# Nanobody mutations against a bacterial DUF2442 domain-containing protein

Target sequence: MDFIPHVVEAEYIKNYTIRLRFSDGSIKIVSLESYVERGGVFSSLKDKEFFKNFFIDLNTLCWPNGADIAPERLYEIGKKVSNEMLEVAYEKS

Starting nanobody (numbered sequentially): QLQLVESGGGLVQAGGSMRLSCAASRNTEDMIVGWHRQAPGKQRELVAKILEEVTNYADSVKGRFTISRDNTKNTVYLQMNSLKVEDTAVYYCAADDYDEGELYWGQGTQVTVSS

A model of the two together, with the target as the first chain:
């Protein structure tokens, strides 16, 4: 695998924090406060109800106002969940 | 550094219930806290985890086990209902401080389910 993995699942955690699963199977937790502070299309994300209304399109995280974040950026800033905390597939080690 | 102390294990008959507690030496609110178990001769497996109010369970325990958190006591619980002999294991509490890249483990508590 020599590409940055795509986002395949996303789950809201709290505040501006989302848990992401990438196409390589990794789970990462991203804090998006810095994007909320950028303005422009991201200014609407300050409203937490709007922030929670994210969805996956084009293999990445998107919002209804057209905001999106590059999957390689999400992969870079995400904090990796320990393998021991991955679900059922974890038994195979 | 973080210390985790499990309690509540013991002997219980099949069909019974038991509640495990994982007391932490400090706030684990921003961590993933999970319960693992290791039966004799088997690999350790994750059975339940919690981050904030988001919970996940292994298929073998769904509907029978419930993980919950009391942040005022820095304690995470595992309520185990409808226990089966197959649930016999040492149960370990783990906390993943993913922001710091640290994983902490407790010493384990034995749960024995007799038929």
């Amino acid at each position: 695998m020599d590409f940055i993995p795509h986002v395949v699942e996303a789950e809201y955690i709290k505040n501006y924090t989302i848990r992401l699963r990438f196409s390589d199977g990794s789970i990462k937790i991203v804090s998006l406060e810095s994007y909320v502070e950028r303005g422009g299309v991201f200014s609407s994300l300050k409203d937490k109800e709007f922030f929670k209304n994210f969805f996956i399109d084009l293999n990445t995280l998107c919002w209804p106002n057209g905001a999106d974040i590059a999957p390689e950026r999400l992969y870079e800033i995400g904090k990796k969940v320990s393998n021991e905390m991955l679900e059922v597939a974890y038994e195979k080690s | 550094q973080l210390q985790l102390v499990e309690s509540g294990g013991g002997l219980v008959q099949a069909g019974g219930s038991m509640r495990l507690s994982c007391a932490a030496s400090r706030n684990t609110e921003d961590m993933i806290v999970g319960w693992h178990r290791q039966a004799p001769g088997k690999q350790r497996e994750l059975v339940a985890k919690i981050l904030e109010e988001v919970t996940n369970y292994a298929d073998s325990v769904k509907g029978r086990f419930t993980i919950s958190r009391d942040n005022t006591k820095n304690t995470v619980y595992l309520q185990m209902n409808s226990l089966k002999v197959e649930d016999t294991a040492v149960y370990y509490c783990a906390a993943d401080d993913y922001d710091e890249g640290e994983l902490y483990w407790g010493q384990g508590t034995q749960v024995t389910v007799s038929s």

Every structure and binding outcome here is computed rather than measured.

## Trial 1

Q: The binder's CDR3 Asp96 hydrogen-bonds to target Ser82 and packs against Ser82 and Met85. Does Asp96Leu strengthen binding?

A: No, predicted binding gets weaker, and no reliable pose emerges. The likely cost is that leucine's side chain cannot form hydrogen bonds.

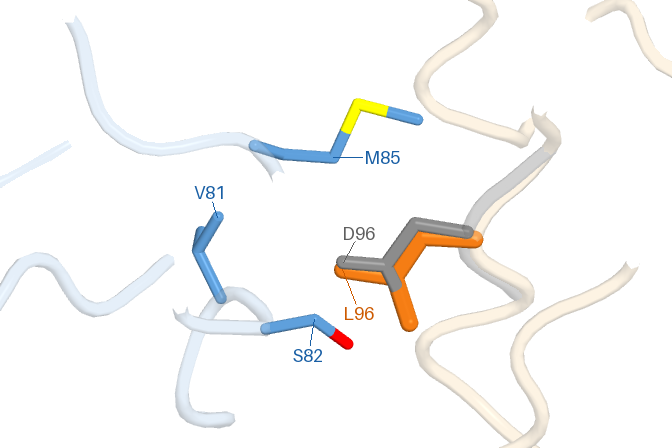
Asp96Leu beside target Val81, Ser82 and Met85, with the old side chain gray, the new one orange and target residues blue. Dashes in these pictures mark polar contacts in a single prediction; a bond that most other predictions lack is treated as absent in the text.

## Trial 2

Q: Gly34 in CDR1 grazes target Met85. What is your best estimate of how Gly34Val affects binding?

A: It weakens binding greatly, by this prediction, leaving the pose uncertain. Glycine has no side chain, so valine probably fills space that Met85 needs.

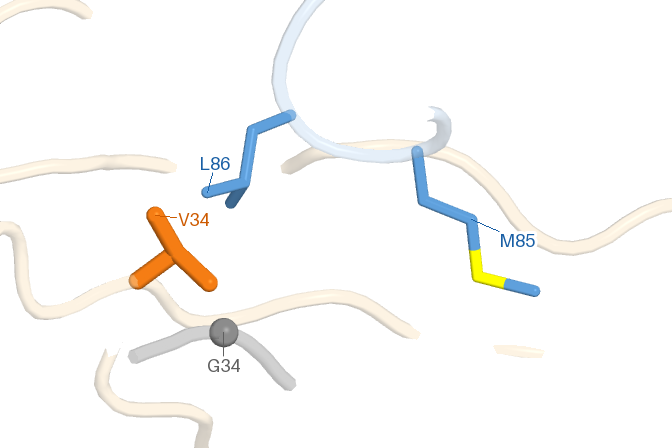
Gly34Val beside target Met85 and Leu86.

## Trial 3

Q: In CDR3, Tyr98 rests against target Ile29 and Lys79, and Leu103 against target Glu84. How would you characterise the outcome of Tyr98Ile+Leu103Arg?

A: Severely impaired predicted binding, without a dependable pose. Losing the aromatic ring, charging a packing position, or both could be responsible.

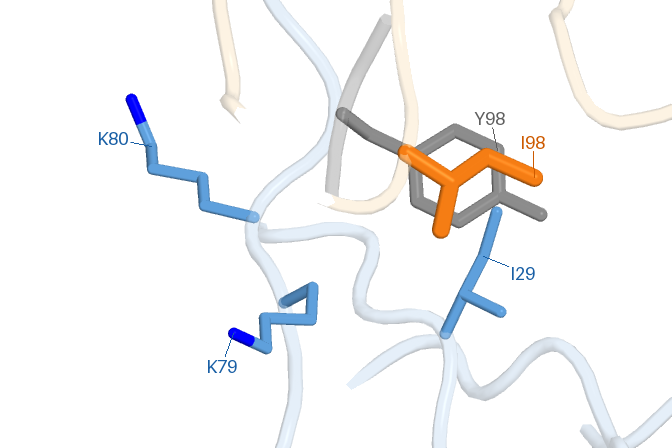
Tyr98Ile beside target Ile29, Lys79 and Lys80.

## Trial 4

Q: The binder's Gly34 brushes target Met85, while CDR2 Val54 contacts target Ile13. Is Gly34Thr+Val54Leu an improvement?

A: No, a large predicted regression, with no clear pose. Threonine branches like valine and may crowd Met85 similarly; leucine's effect cannot be separated.

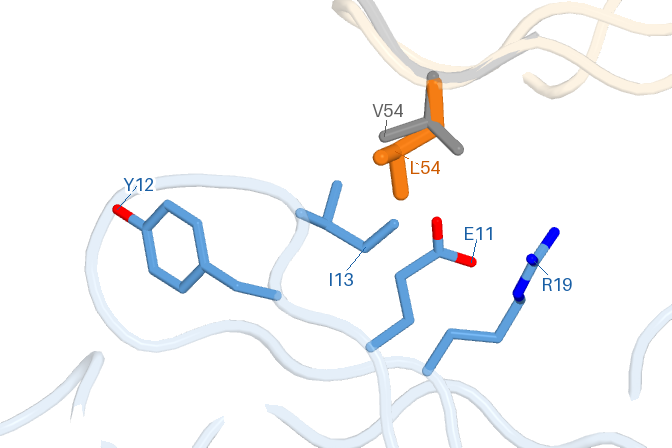
Val54Leu beside target Glu11, Tyr12, Ile13 and Arg19.

## Trial 5

Q: Gly34Phe puts an aromatic ring where the binder only skims target Met85. Does it strengthen binding?

A: No, modelled binding gets much weaker. The pose is unresolved, but the result again suggests little room for a side chain here.

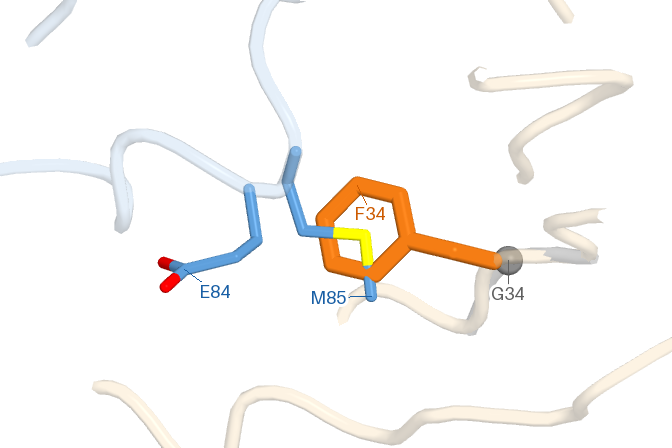
Gly34Phe beside target Glu84 and Met85.

## Trial 6

Q: The binder's Gly34 borders target Met85, and its Leu103 leans on target Glu84. Would you estimate that Gly34Val+Leu103Lys strengthens, weakens or preserves binding?

A: Weakens it sharply, by this prediction, with no trustworthy pose. Lysine could in principle pair with Glu84, but it does not rescue Gly34Val.

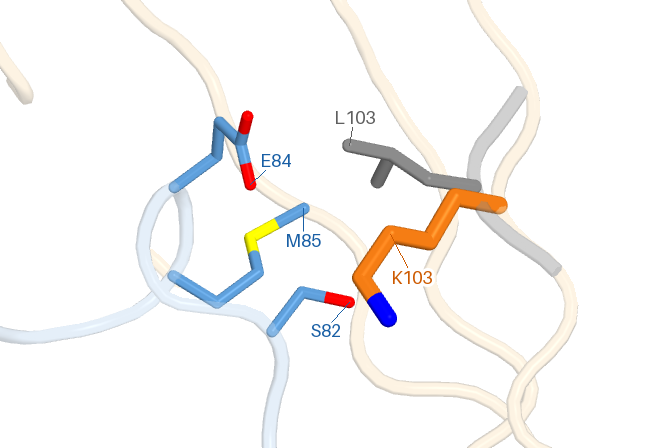
Leu103Lys beside target Ser82, Glu84 and Met85.

## Trial 7

Q: The binder's Tyr98 lies against target Ile29 and Lys79. What is the binding outcome of Tyr98Glu?

A: Greatly impaired predicted binding, and no settled pose. Although glutamate complements lysine's charge, this patch seems to prefer a broad ring against its hydrocarbon surfaces.

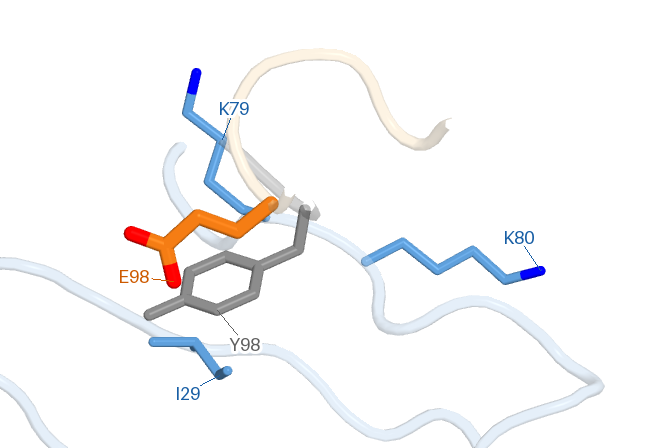
Tyr98Glu beside target Ile29, Lys79 and Lys80.

## Trial 8

Q: Glu52 in CDR2 packs against target Ile13 and Lys14, forming a salt bridge with the latter. Does Glu52Asp represent an improvement?

A: No, a large computed regression, with the pose in doubt. Aspartate keeps the charge but is one methylene shorter, so reach probably matters.

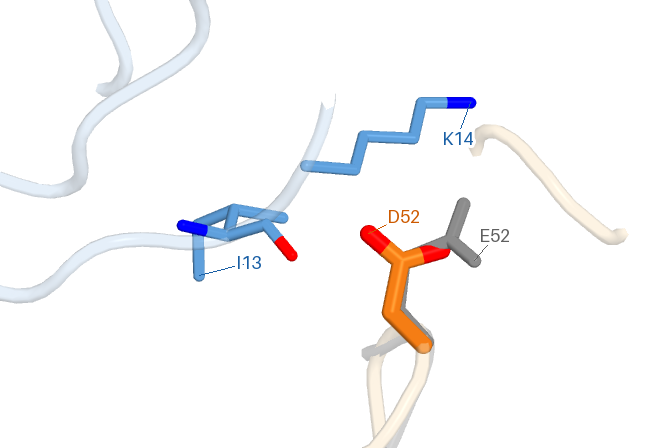
Glu52Asp beside target Ile13 and Lys14.

## Trial 9

Q: CDR2 Leu51 touches target Ile13, and CDR3 Tyr98 touches target Ile29 and Lys79. Does Leu51Ser+Tyr98Ile strengthen binding?

A: No, binding is expected to weaken, and placement is uncertain. Both mutations shrink packing side chains, so either could contribute.

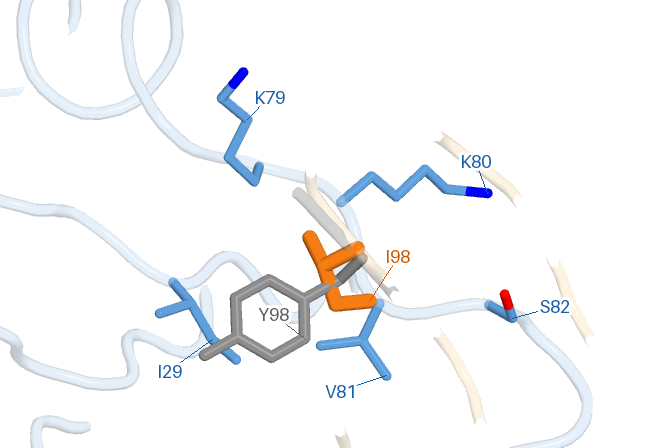
Tyr98Ile beside target Ile29, Lys79, Lys80, Val81 and Ser82.

## Trial 10

Q: The binder's Glu52 meets target Ile13 and Lys14, and its Leu103 meets target Glu84. What is your estimate for Glu52Tyr+Leu103Thr?

A: It weakens binding, by this prediction. No reliable pose is available, and this pair alone cannot show which mutation is responsible.

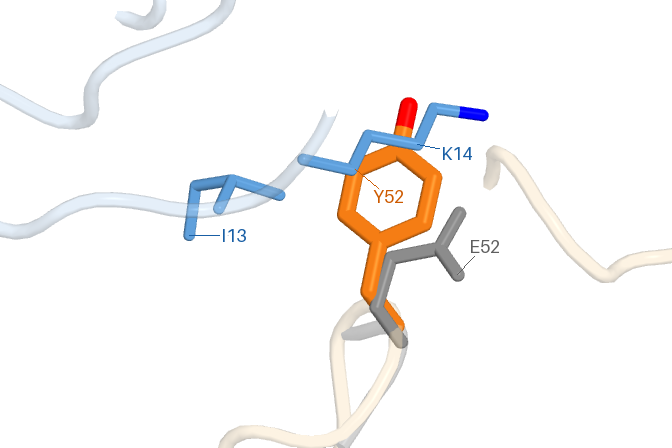
Glu52Tyr beside target Ile13 and Lys14.

## Trial 11

Q: Glu52Tyr alone replaces the binder's salt-bridge partner for target Lys14. How would you characterise the outcome?

A: Improved predicted binding; this variant replaces the start as the running best. Tyrosine still packs against target Ile13 and Lys14, probably more broadly, while the binder's Glu29 takes over the salt bridge. This implicates Leu103Thr in the previous loss.

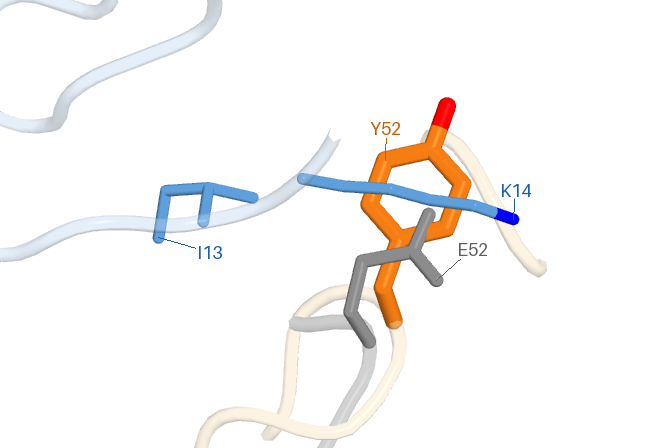
Glu52Tyr beside target Ile13 and Lys14.

## Trial 12

Q: Asn56 in CDR2 hydrogen-bonds to target Arg19 and Glu87. Does Asn56Ile improve on the running best?

A: No, a large predicted regression. The binder docks differently, with isoleucine against target Asn83, Leu86 and Glu87. The amide's hydrogen bonds may help fix the original orientation.

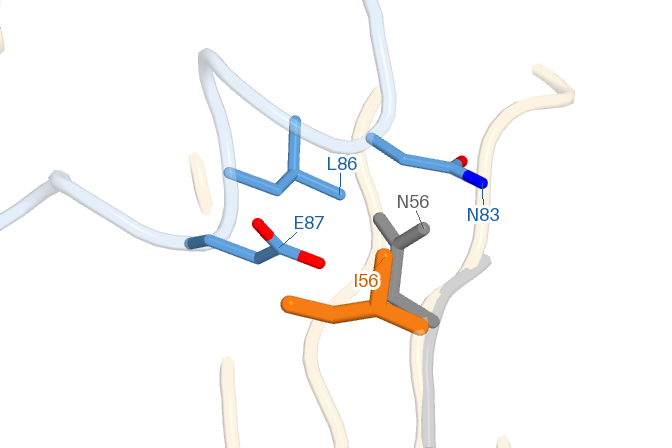
Asn56Ile beside target Asn83, Leu86 and Glu87.

## Trial 13

Q: Asp99 in CDR3 forms a salt bridge with target Lys79. Does Asp99Gln strengthen binding?

A: Yes, it strengthens predicted binding and joins the running best. Glutamine only grazes Lys79. The salt bridge appears dispensable, but the contacts do not explain the gain.

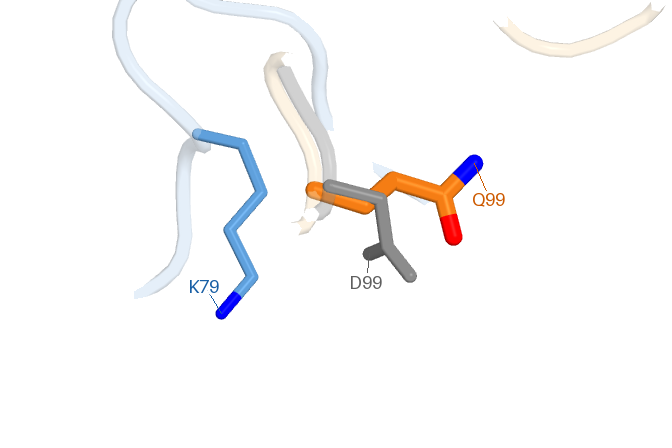
Asp99Gln beside target Lys79.

## Trial 14

Q: The binder's Tyr52 rests on target Ile13 and Lys14. How do you estimate Tyr52Asn affects binding?

A: It weakens binding greatly, by this prediction, leaving no clear pose. Like aspartate, asparagine is probably too short to cover this patch.

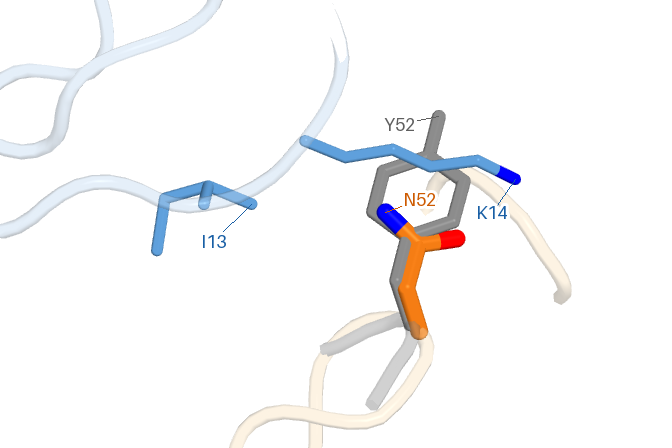
Tyr52Asn beside target Ile13 and Lys14.

## Trial 15

Q: CDR1 Ile32 packs against target Val81 and Met85, and CDR3 Leu103 against target Glu84. What is the outcome of Ile32Leu+Leu103Ile?

A: Severely impaired modelled binding, with an uncertain pose. Both swaps preserve size and hydrophobicity, suggesting that branching matters at one or both positions.

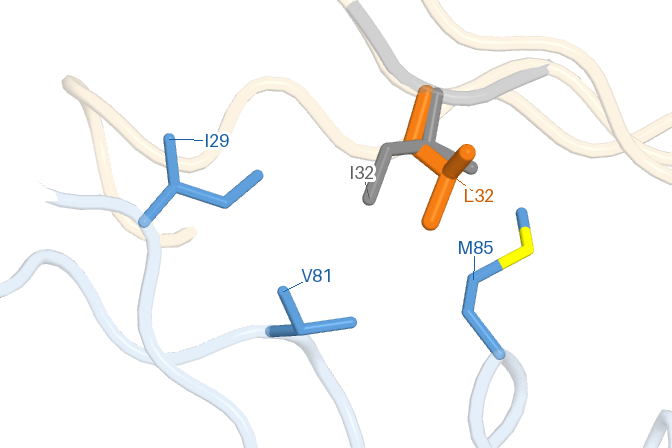
Ile32Leu beside target Ile29, Val81 and Met85.

## Trial 16

Q: CDR2 Lys49 hydrogen-bonds to the backbone of target Met85 but sits near the similarly charged target Arg19. The binder's Gln99 brushes target Lys79. Is Lys49Ile+Gln99Glu an improvement?

A: Yes, a predicted improvement, and both mutations enter the running best. Ile49 lightly contacts target Arg19, Met85 and Leu86, while Glu99 packs against Lys79. In the binder's framework, His36 gains a hydrogen bond to Met85's backbone, Arg44 gains a salt bridge with target Glu84, and Leu46 moves from Met85 to Leu86. The binder's Asp96 loses one hydrogen bond to target Ser82. Relieved charge repulsion plausibly helps, though neither mutation is tested alone.

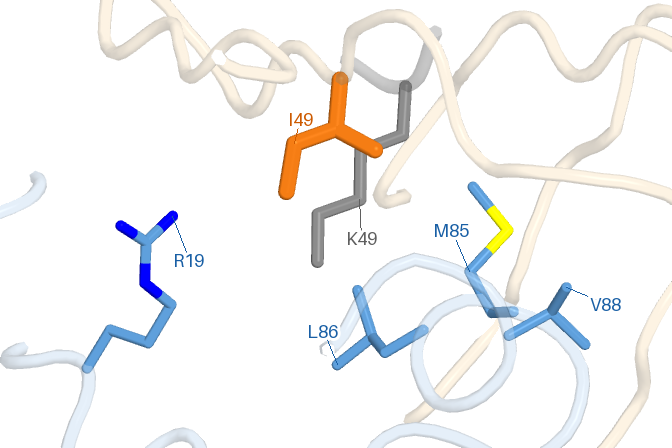
Lys49Ile beside target Arg19, Met85, Leu86 and Val88.

## Trial 17

Q: The binder's Tyr52 covers target Ile13 and Lys14, and CDR3 Ala94 touches target Met85. Does Tyr52Gln+Ala94Leu strengthen binding?

A: No, computed binding gets weaker. Gln52 keeps both partners, but Leu94 meets target Glu84 instead. The binder's His36 leaves Met85 for Glu84's backbone and its Arg44 loses the salt bridge, although its Leu46 gains target Met85 and Val88. Crowding near Met85, the missing ring, or both may explain the loss.

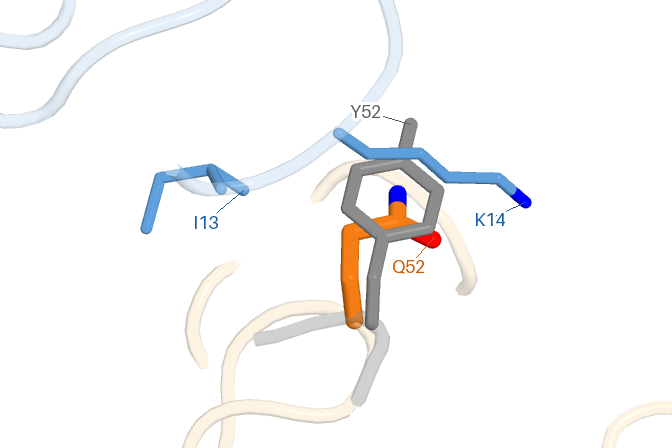
Tyr52Gln beside target Ile13 and Lys14.

## Trial 18

Q: The binder's Asp96 hydrogen-bonds to the backbone of target Ser82 and contacts Met85. What is your estimate for Asp96Lys?

A: It weakens binding greatly, by this prediction. In a different pose, lysine hydrogen-bonds to the backbone of target Ala89 and contacts Tyr90 and Ser93. As with leucine, losing a short hydrogen-bond acceptor probably removes an anchor.

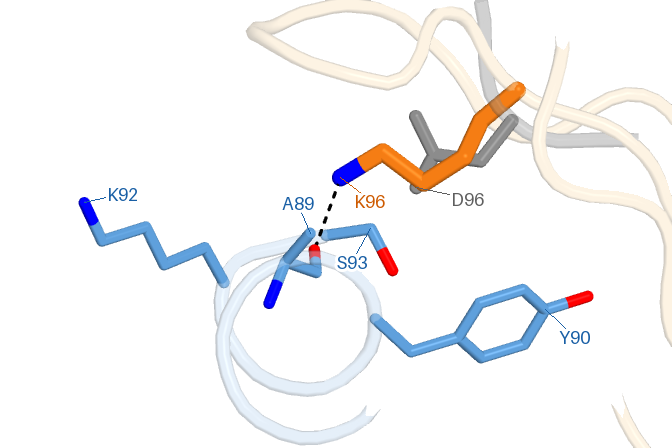
Asp96Lys beside target Ala89, Tyr90, Lys92 and Ser93.

## Trial 19

Q: The binder's Ile32 sits against target Val81 and Met85. How would you characterise the outcome of Ile32Phe?

A: Severely impaired predicted binding. Phenylalanine keeps both partners and adds target Arg19 and Ile29, so lost contacts do not explain the result. The ring may be too bulky to fit well.

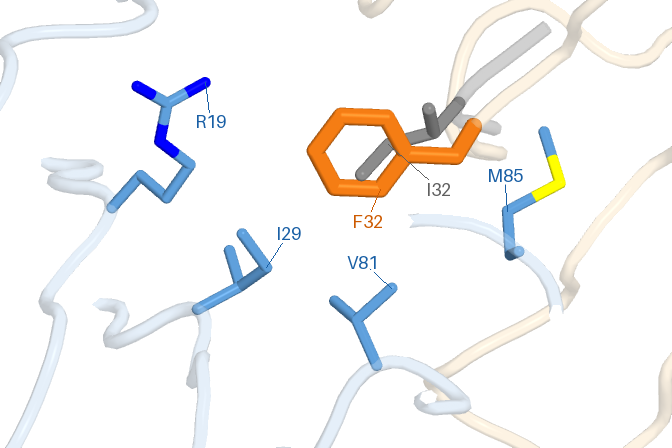
Ile32Phe beside target Arg19, Ile29, Val81 and Met85.

## What the target wants

The overall best carries Lys49Ile+Glu52Tyr+Asp99Glu. It is predicted to bind far better than the start, with moderate confidence in its modelled interface.

Final sequence: QLQLVESGGGLVQAGGSMRLSCAASRNTEDMIVGWHRQAPGKQRELVAIILYEVTNYADSVKGRFTISRDNTKNTVYLQMNSLKVEDTAVYYCAADDYEEGELYWGQGTQVTVSS

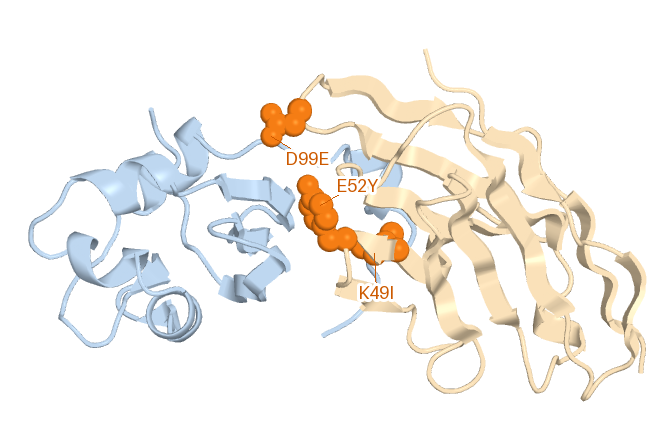
The final complex, with the target pale blue, the binder pale orange and side chains that differ from the start as orange spheres.

Around target Met85, the predictions favor a close fit from the binder: isoleucine at 32, glycine at 34 and probably a small residue at 94. The binder's His36, Arg44, Leu46, Leu103 and Trp105 engage the same helix. Short polar side chains, Asp96 and Asn56, supply hydrogen bonds to target Ser82 and Arg19 respectively.

Elsewhere, the predictions favor aromatic packing. The binder's Tyr52 covers target Ile13 and Lys14, with Leu51 and Val54 alongside, and its Tyr98 covers target Ile29 and Lys79. Uncharged Ile49 and the longer Glu99 are favored as a pair.

They argue against bulk at binder positions 32 and 34, short side chains at 52, threonine at 103, and removing either the ring at 98 or the hydrogen bonds at 56 and 96.